# Mutating a minibinder against a polyhydroxyalkanoic acid system protein

The target was a polyhydroxyalkanoic acid system protein from Hymenobacteraceae.

Target sequence: MAKTLQYEGIKPEAFDQMKSKLKSFGLDLRENSGGFSEKGVSGKYNYSPENESLVLDELSVGFPASMMLSLDSLQQRMTEIVVQYGGRPKQ

Starting binder sequence: DPMTEKELEQKIANLGDFLVFLEELRGNLHKYVARKKAEIIRKGENVGKNLKKLRKQFKIGRQFLKKEKKKARKRRAELIAELKKVRAQ

This is the structural model for those sequences.
Amino acid sequence: MAKTLQYEGIKPEAFDQMKSKLKSFGLDLRENSGGFSEKGVSGKYNYSPENESLVLDELSVGFPASMMLSLDSLQQRMTEIVVQYGGRPKQ
Amino acid sequence: DPMTEKELEQKIANLGDFLVFLEELRGNLHKYVARKKAEIIRKGENVGKNLKKLRKQFKIGRQFLKKEKKKARKRRAELIAELKKVRAQ
């Protein structure tokens, strides 16, 4: 049900750019860690600038987003964004 | 504080990517509805009621995507206009 995504190699300046892109997609990540819940997509995130790592935890996709976005598709999209900014999946 | 040319270009590009993503979601919505319709017919249980419910869900999904697309297009157009002003200085 809940899903955890782990990424590494994300420099602090890259994370700032990722936050801006995610905000354009409707996910407002204001701090280095916190929660989000928007339009049926929810989860928690923790970015460690020291480790250049990002963990997304407790990911869930509910109605109405669930009609058009699976957890696997969300994972694929997040990975594409992370790779765009120089990171990589840890798993 | 006014945005720089580079910041405007980045935000415009990100909204363009979001609009492409919304089109992908629209396709996924149609696939979802087609799959659920086939499943409802195959099971043969409460078909009329379940198809009516599915049509309502489809309408909600379409309206959601329409609203998101409209907001993103409007914001992107505003940023493009601002970029033209910045480049003219």

All structures and binding outcomes here were computed predictions, untested by experiment.

## K11A+L25Q

K11A+L25Q left predicted binding about the same, and the starting design was kept. On the binder's first helix, L25 had rested against target M68 and L69, whereas Q25 held only M68. A11 grazed target S24 much as K11 had grazed S20. Gains elsewhere, including binder I60 against target P64, may have offset the losses.

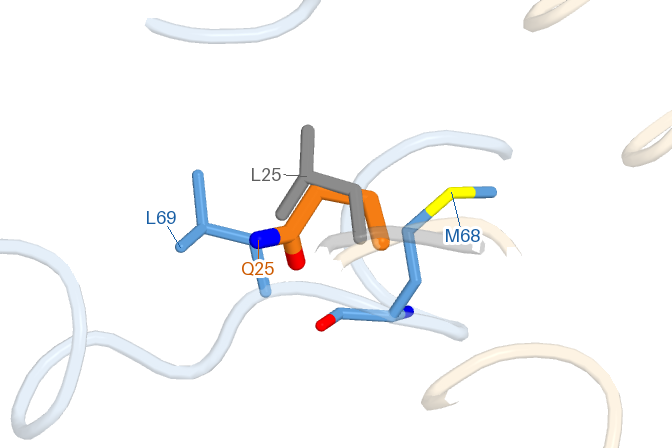
L25Q, with the old side chain in gray, the new one in orange and target M68 and L69 in blue. Throughout, dashed lines are the polar contacts of just the one model drawn; some don't hold up in repeat predictions, and the text doesn't count them.

## L25K+K71E

L25K+K71E was a far poorer predicted binder, with no reliable placement on the target. K71E, on the second helix, might have relieved repulsion from target K39, but L25K put a charge where leucine had met target M68 and L69. The cost of burying that charge was a plausible cause, though it was not tested alone.

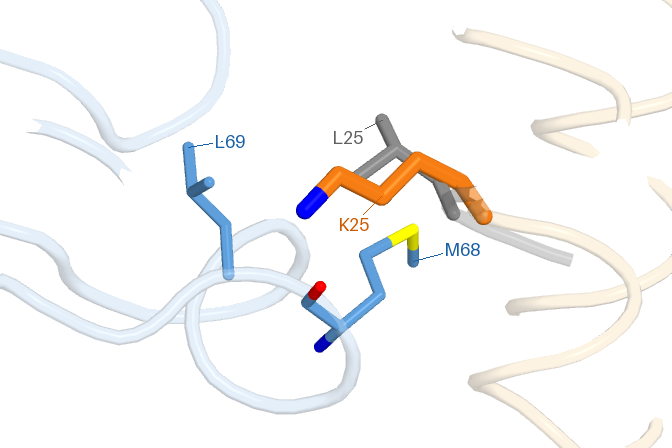
L25K overlaid on the earlier pose, beside target M68 and L69.

## K11N+F58K+A72R

With K11N+F58K+A72R, the modelled interface held level, and the mutations were dropped. Binder N11 gained a hydrogen bond to target S20, and binder R72 one to the backbone of target S24, while position 58 still lacked a stable contact. Losses, including the salt bridge from binder E68 to target K39, may have cancelled these gains.

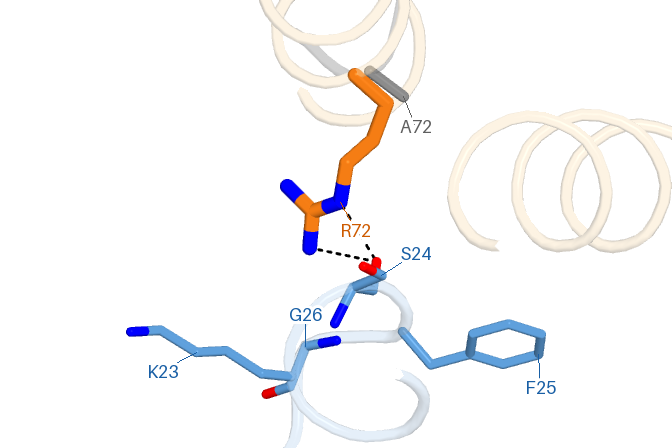
A72R with target K23, S24, F25 and G26.

## F21Y+F64Q

The modelled interface deteriorated sharply with F21Y+F64Q, leaving the binder's position uncertain. Binder F21 had lain against target F25 and R77, and binder F64 against target K39 and M68. Both mutations added polar groups to largely nonpolar contacts, so either could have been responsible.

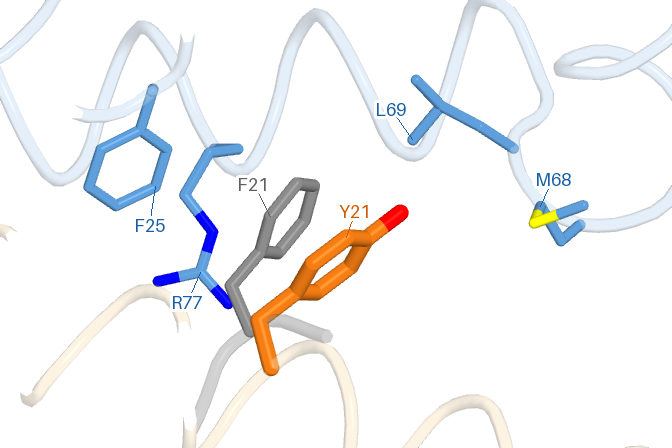
F21Y overlaid on the earlier pose, among target F25, M68, L69 and R77.

## Q10S+Y32M+F64M

Q10S+Y32M+F64M was predicted to bind far worse and gave no dependable complex. Binder Q10 had only brushed target Y85, but Y32 had covered target M67, and F64 target K39 and M68. Removing an aromatic ring from each helix may have cost too much packing.

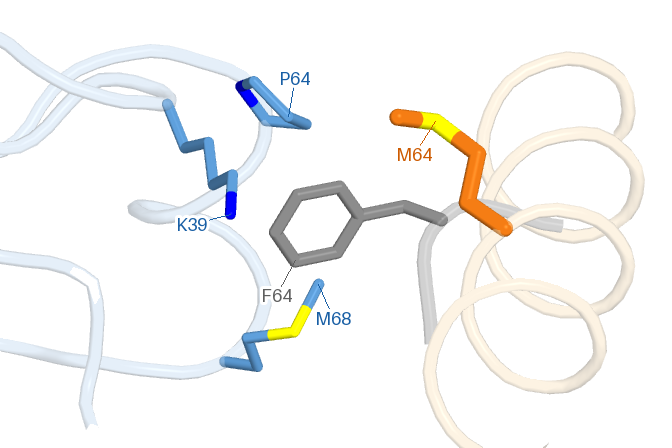
F64M overlaid on the earlier pose, near target K39, P64 and M68.

## F64M+A72R

F64M+A72R improved the modelled interface and became the best design so far. Binder M64 kept the contacts with target K39 and M68 and added P64, perhaps because a flexible, nonpolar chain fitted more closely than a ring. Binder R72 reached the backbone of target S24 with a hydrogen bond that alanine's side chain could not make, although binder D17 stopped packing against target K21.

Neither mutation could take sole credit. The result did suggest that the previous variant's collapse had involved Y32M or Q10S.

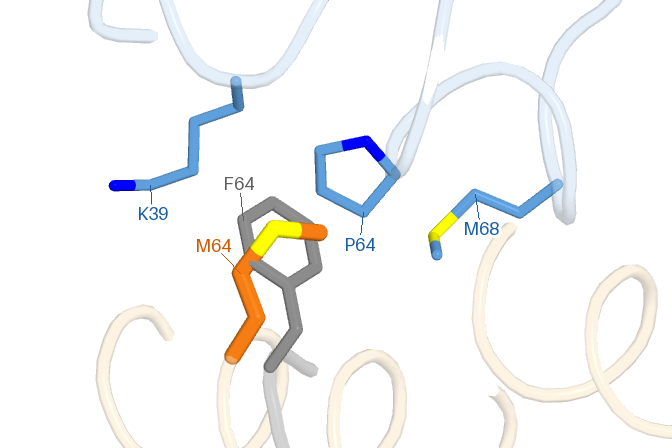
F64M with target K39, P64 and M68.

## Q57D+Q63K

Adding Q57D+Q63K to the best design so far made a much poorer predicted binder that could not be placed reliably. On the second helix, binder Q57 had leaned on target F63, while Q63 had no lasting contact. A charge beside that aromatic ring might have been unfavorable, but this pair could not establish it.

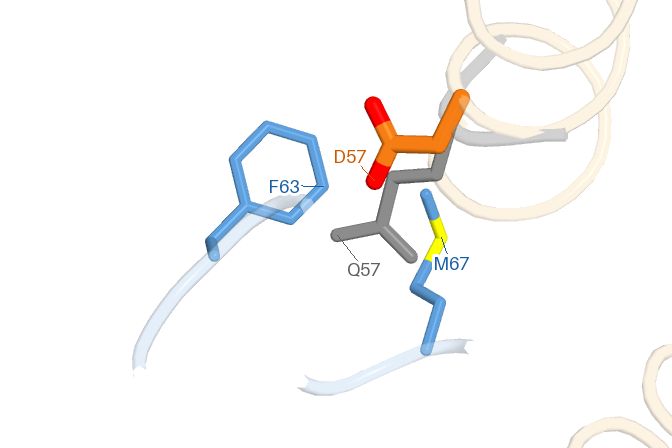
Q57D overlaid on the earlier pose, beside target F63 and M67.

## Q57D+R87K

Q57D+R87K was predicted to bind far worse, with no trustworthy arrangement of the chains. Binder R87 had made no regular target contact, and lysine preserved its charge. Suspicion therefore fell on D57 beside target F63, although it had again been tested with a partner.

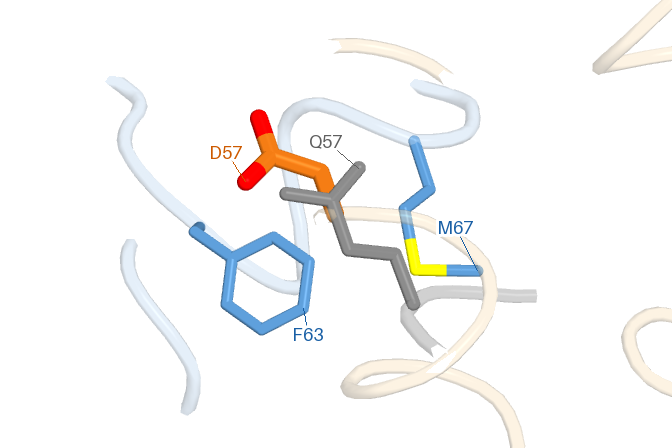
Q57D with target F63 and M67.

## K11N+K37R+E68S

Under K11N+K37R+E68S, the modelled interface deteriorated severely and no clear binding mode remained. K11N, near target S20 and S24, had been tolerated earlier, and binder K37 had no stable contact. That pointed tentatively to E68S, which replaced a residue that had packed and paired its charge with target K39. However, an earlier variant had lost both interactions without deteriorating, so the explanation was incomplete.

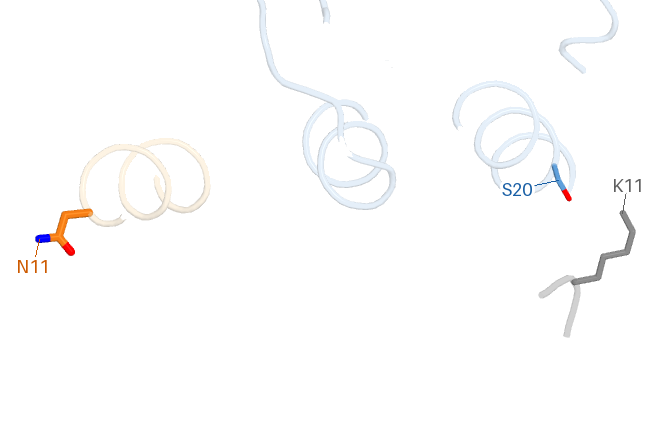
K11N overlaid on the earlier pose, near target S20.

## F18V+F21Q

F18V+F21Q gave a far poorer predicted binder whose placement was unresolved. Both phenylalanines on the binder's first helix had pressed against target F25, with F21 also meeting target R77. A smaller valine and a polar glutamine probably could not sustain this aromatic cluster.

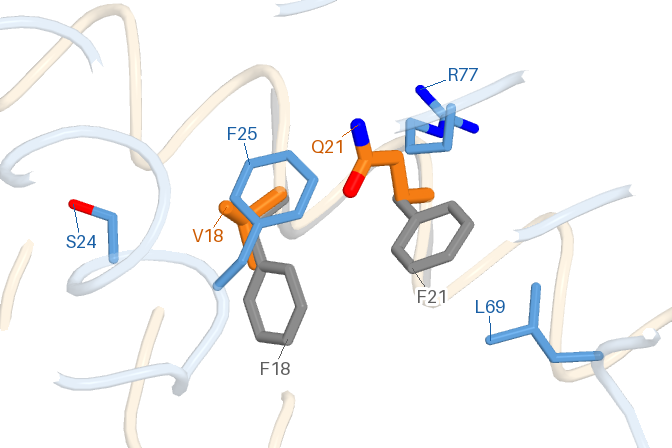
F18V+F21Q overlaid on the earlier pose, with target S24, F25, L69 and R77.

## H30Y+Q57D+K85R

Predicted binding was essentially unchanged by H30Y+Q57D+K85R, which was not carried forward. Binder D57 kept target F63 and added M67, while binder L15 lost target S24. Positions 30 and 85 had no persistent contacts before or after. Aspartate could thus be accommodated at 57, and the contacts did not explain why it had fared so differently with other partners.

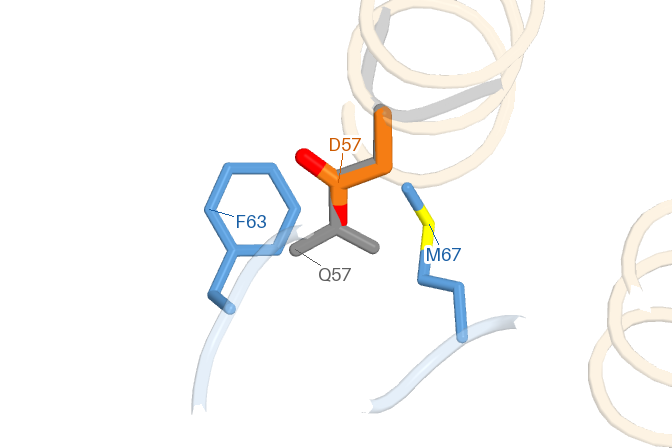
Q57D beside target F63 and M67.

## N14Q+F21Q+Q57Y

N14Q+F21Q+Q57Y was predicted to bind much worse, yielding no convincing complex. Binder N14 had touched target K21, and Q57 target F63, so either change could have mattered. Still, every variant replacing binder F21 had fared badly, suggesting that its ring against target F25 and R77 was hard to substitute.

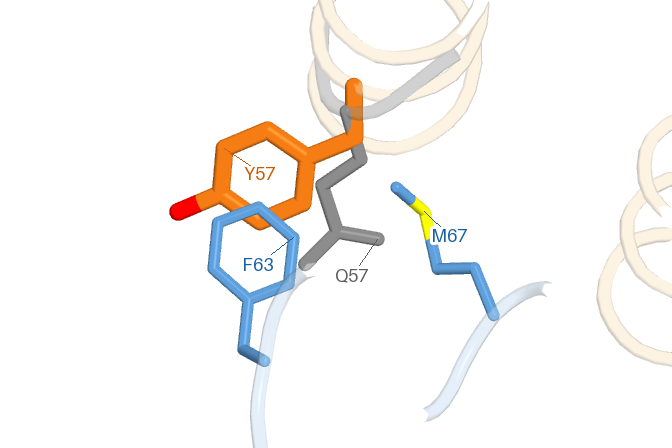
Q57Y overlaid on the earlier pose, with target F63 and M67.

## K11N+N14D+E68Y

K11N+N14D+E68Y made little difference to predicted binding and was set aside. Binder N11 stayed at the fringe, while D14 added a salt bridge to target K21. Binder Y68 gave up the bridge to target K39 but still lay against it and hydrogen-bonded to target E38. These polar gains and losses may have balanced.

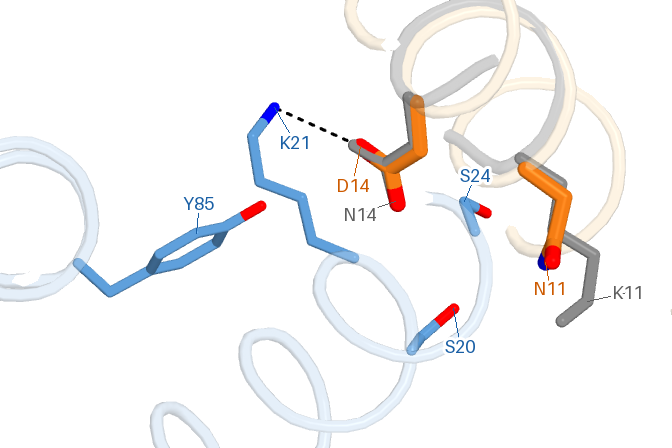
K11N+N14D with target S20, K21, S24 and Y85.

## F18A+Q57D+A88K

F18A+Q57D+A88K was a better predicted binder and became the best design so far. Binder A18 still met target F25, D57 lay against target M67 as well as F63, and position 88 remained without a stable contact.

Because D57 had made the same contacts in a neutral variant, they did not fully explain the gain. The ring at binder position 18 was dispensable here, which made F21Q the likelier problem in F18V+F21Q.

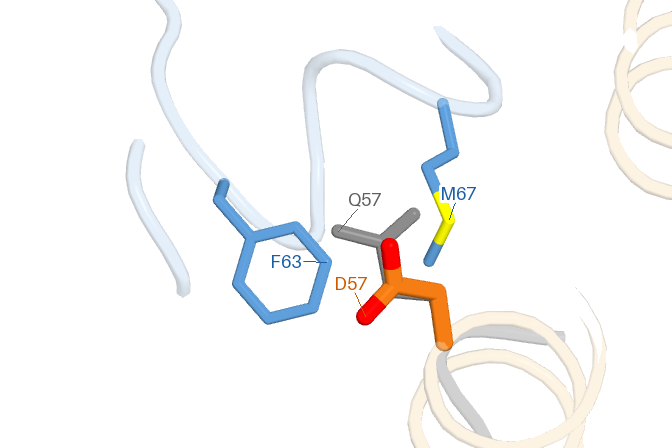
Q57D alongside target F63 and M67.

## N14E+L25G

The modelled interface deteriorated with N14E+L25G. Binder E14 retained target K21 and gained packing and a hydrogen bond with S20. However, G25 only skimmed target M68, where leucine had engaged both M68 and L69, and binder L15 lost target S24. Glycine's missing side chain and weak helix preference probably outweighed the new polar contact.

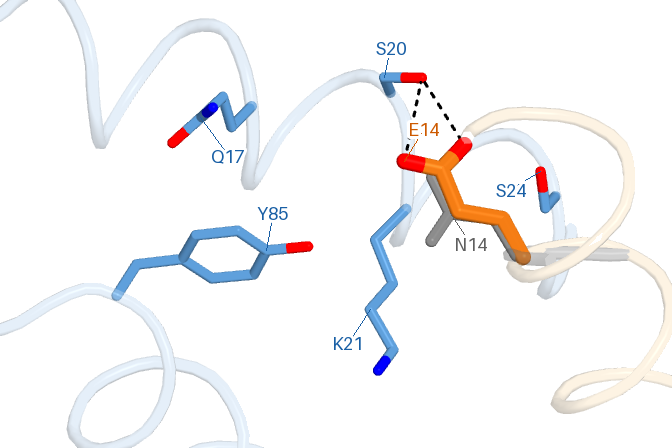
N14E with target Q17, S20, K21, S24 and Y85.

## L25A+G61A

L25A+G61A was predicted to bind far worse, with no reliable docking position. Alanine at binder position 25 was probably too short to replace leucine against target M68 and L69. On the second helix, binder G61 had lightly touched target M67 and M68, and the effect of its added methyl group could not be separated here.

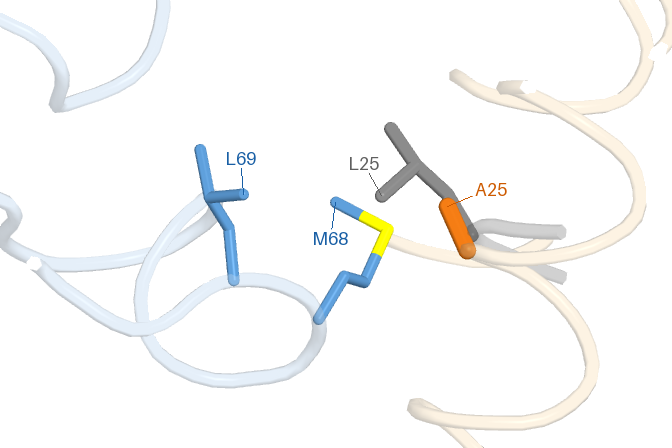
L25A beside target M68 and L69.

## K11E+G61A

With K11E+G61A, predicted binding stayed about level, and the best design so far was retained. Binder E11 lost lysine's hydrogen bond to target S20, L15 lost target S24, and A61 brushed target P64, M67 and M68. This tolerance of G61A implicated L25A, or the combination, in the preceding result.

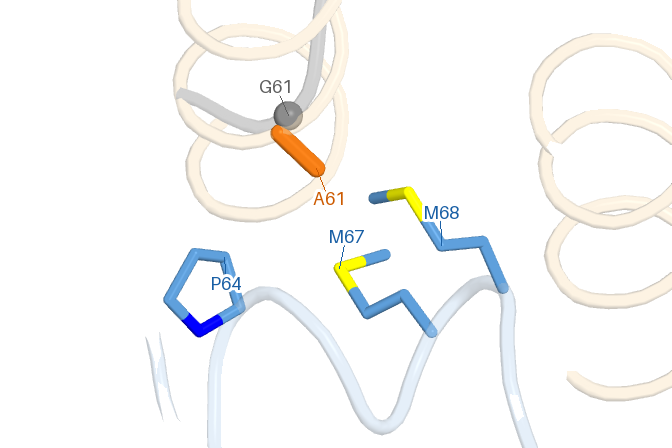
G61A with target P64, M67 and M68.

## Y32V+M64V

Y32V+M64V produced a much poorer predicted binder with no well-defined placement. Binder Y32 had covered target M67, and M64 had spanned target K39, P64 and M68. Valine, though nonpolar, probably lacked the reach, and its branching may have suited the helices less well.

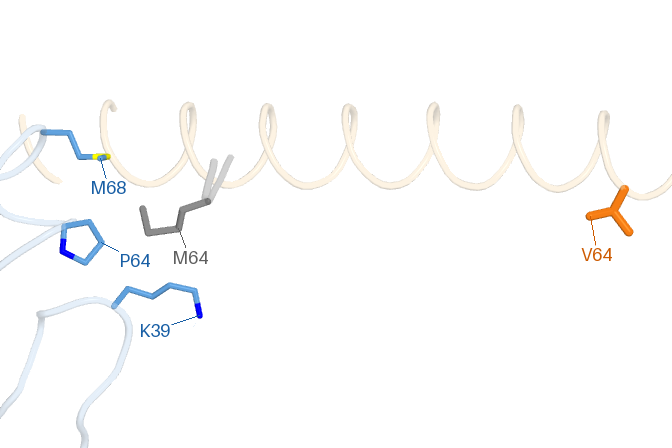
M64V overlaid on the earlier pose, near target K39, P64 and M68.

## The final design

The overall best design carried F18A+Q57D+F64M+A72R+A88K. Its interface was confidently modelled, and it was predicted to bind far better than the start.

Final sequence: DPMTEKELEQKIANLGDALVFLEELRGNLHKYVARKKAEIIRKGENVGKNLKKLRKDFKIGRQMLKKEKKKRRKRRAELIAELKKVRKQ

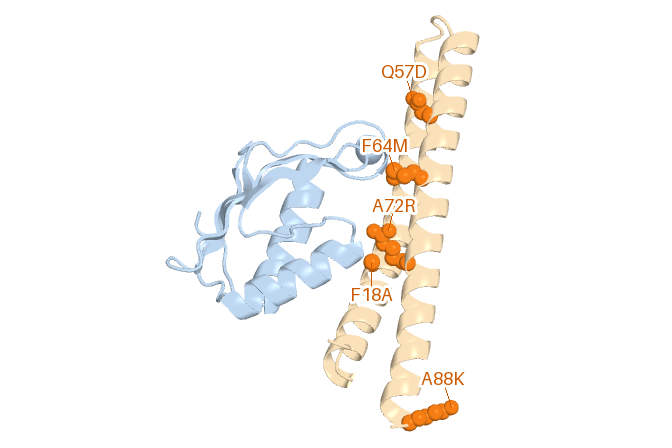
The final complex, with the target in pale blue, the binder in pale orange and the mutated side chains as orange spheres.

## What this target wanted from a binder

The predictions favored substantial, mostly nonpolar side chains over two target patches. At target F25 and R77, they preferred phenylalanine at binder position 21, while alanine sufficed at 18. Along target F63, P64, M67, M68 and L69, they favored binder leucine at 25, tyrosine at 32 and flexible methionine at 64, supported by L29, I60 and L65. Aspartate at 57 suited this patch only in some combinations.

Around these patches, the favored design paired binder D17, E24 and E68 with target K21, R77 and K39, respectively. Binder N28 and R72 hydrogen-bonded to the target backbone, while position 11 accepted several side chains.

The predictions argued against replacing binder F21 or Y32, putting a positive or tiny residue at 25, using glutamine or valine at 64, or shortening 68 to serine, although all of this evidence came from combined mutations. An extra hydrogen bond or salt bridge did not reliably improve predicted binding, so preserving the nonpolar packing appeared to be the safer priority.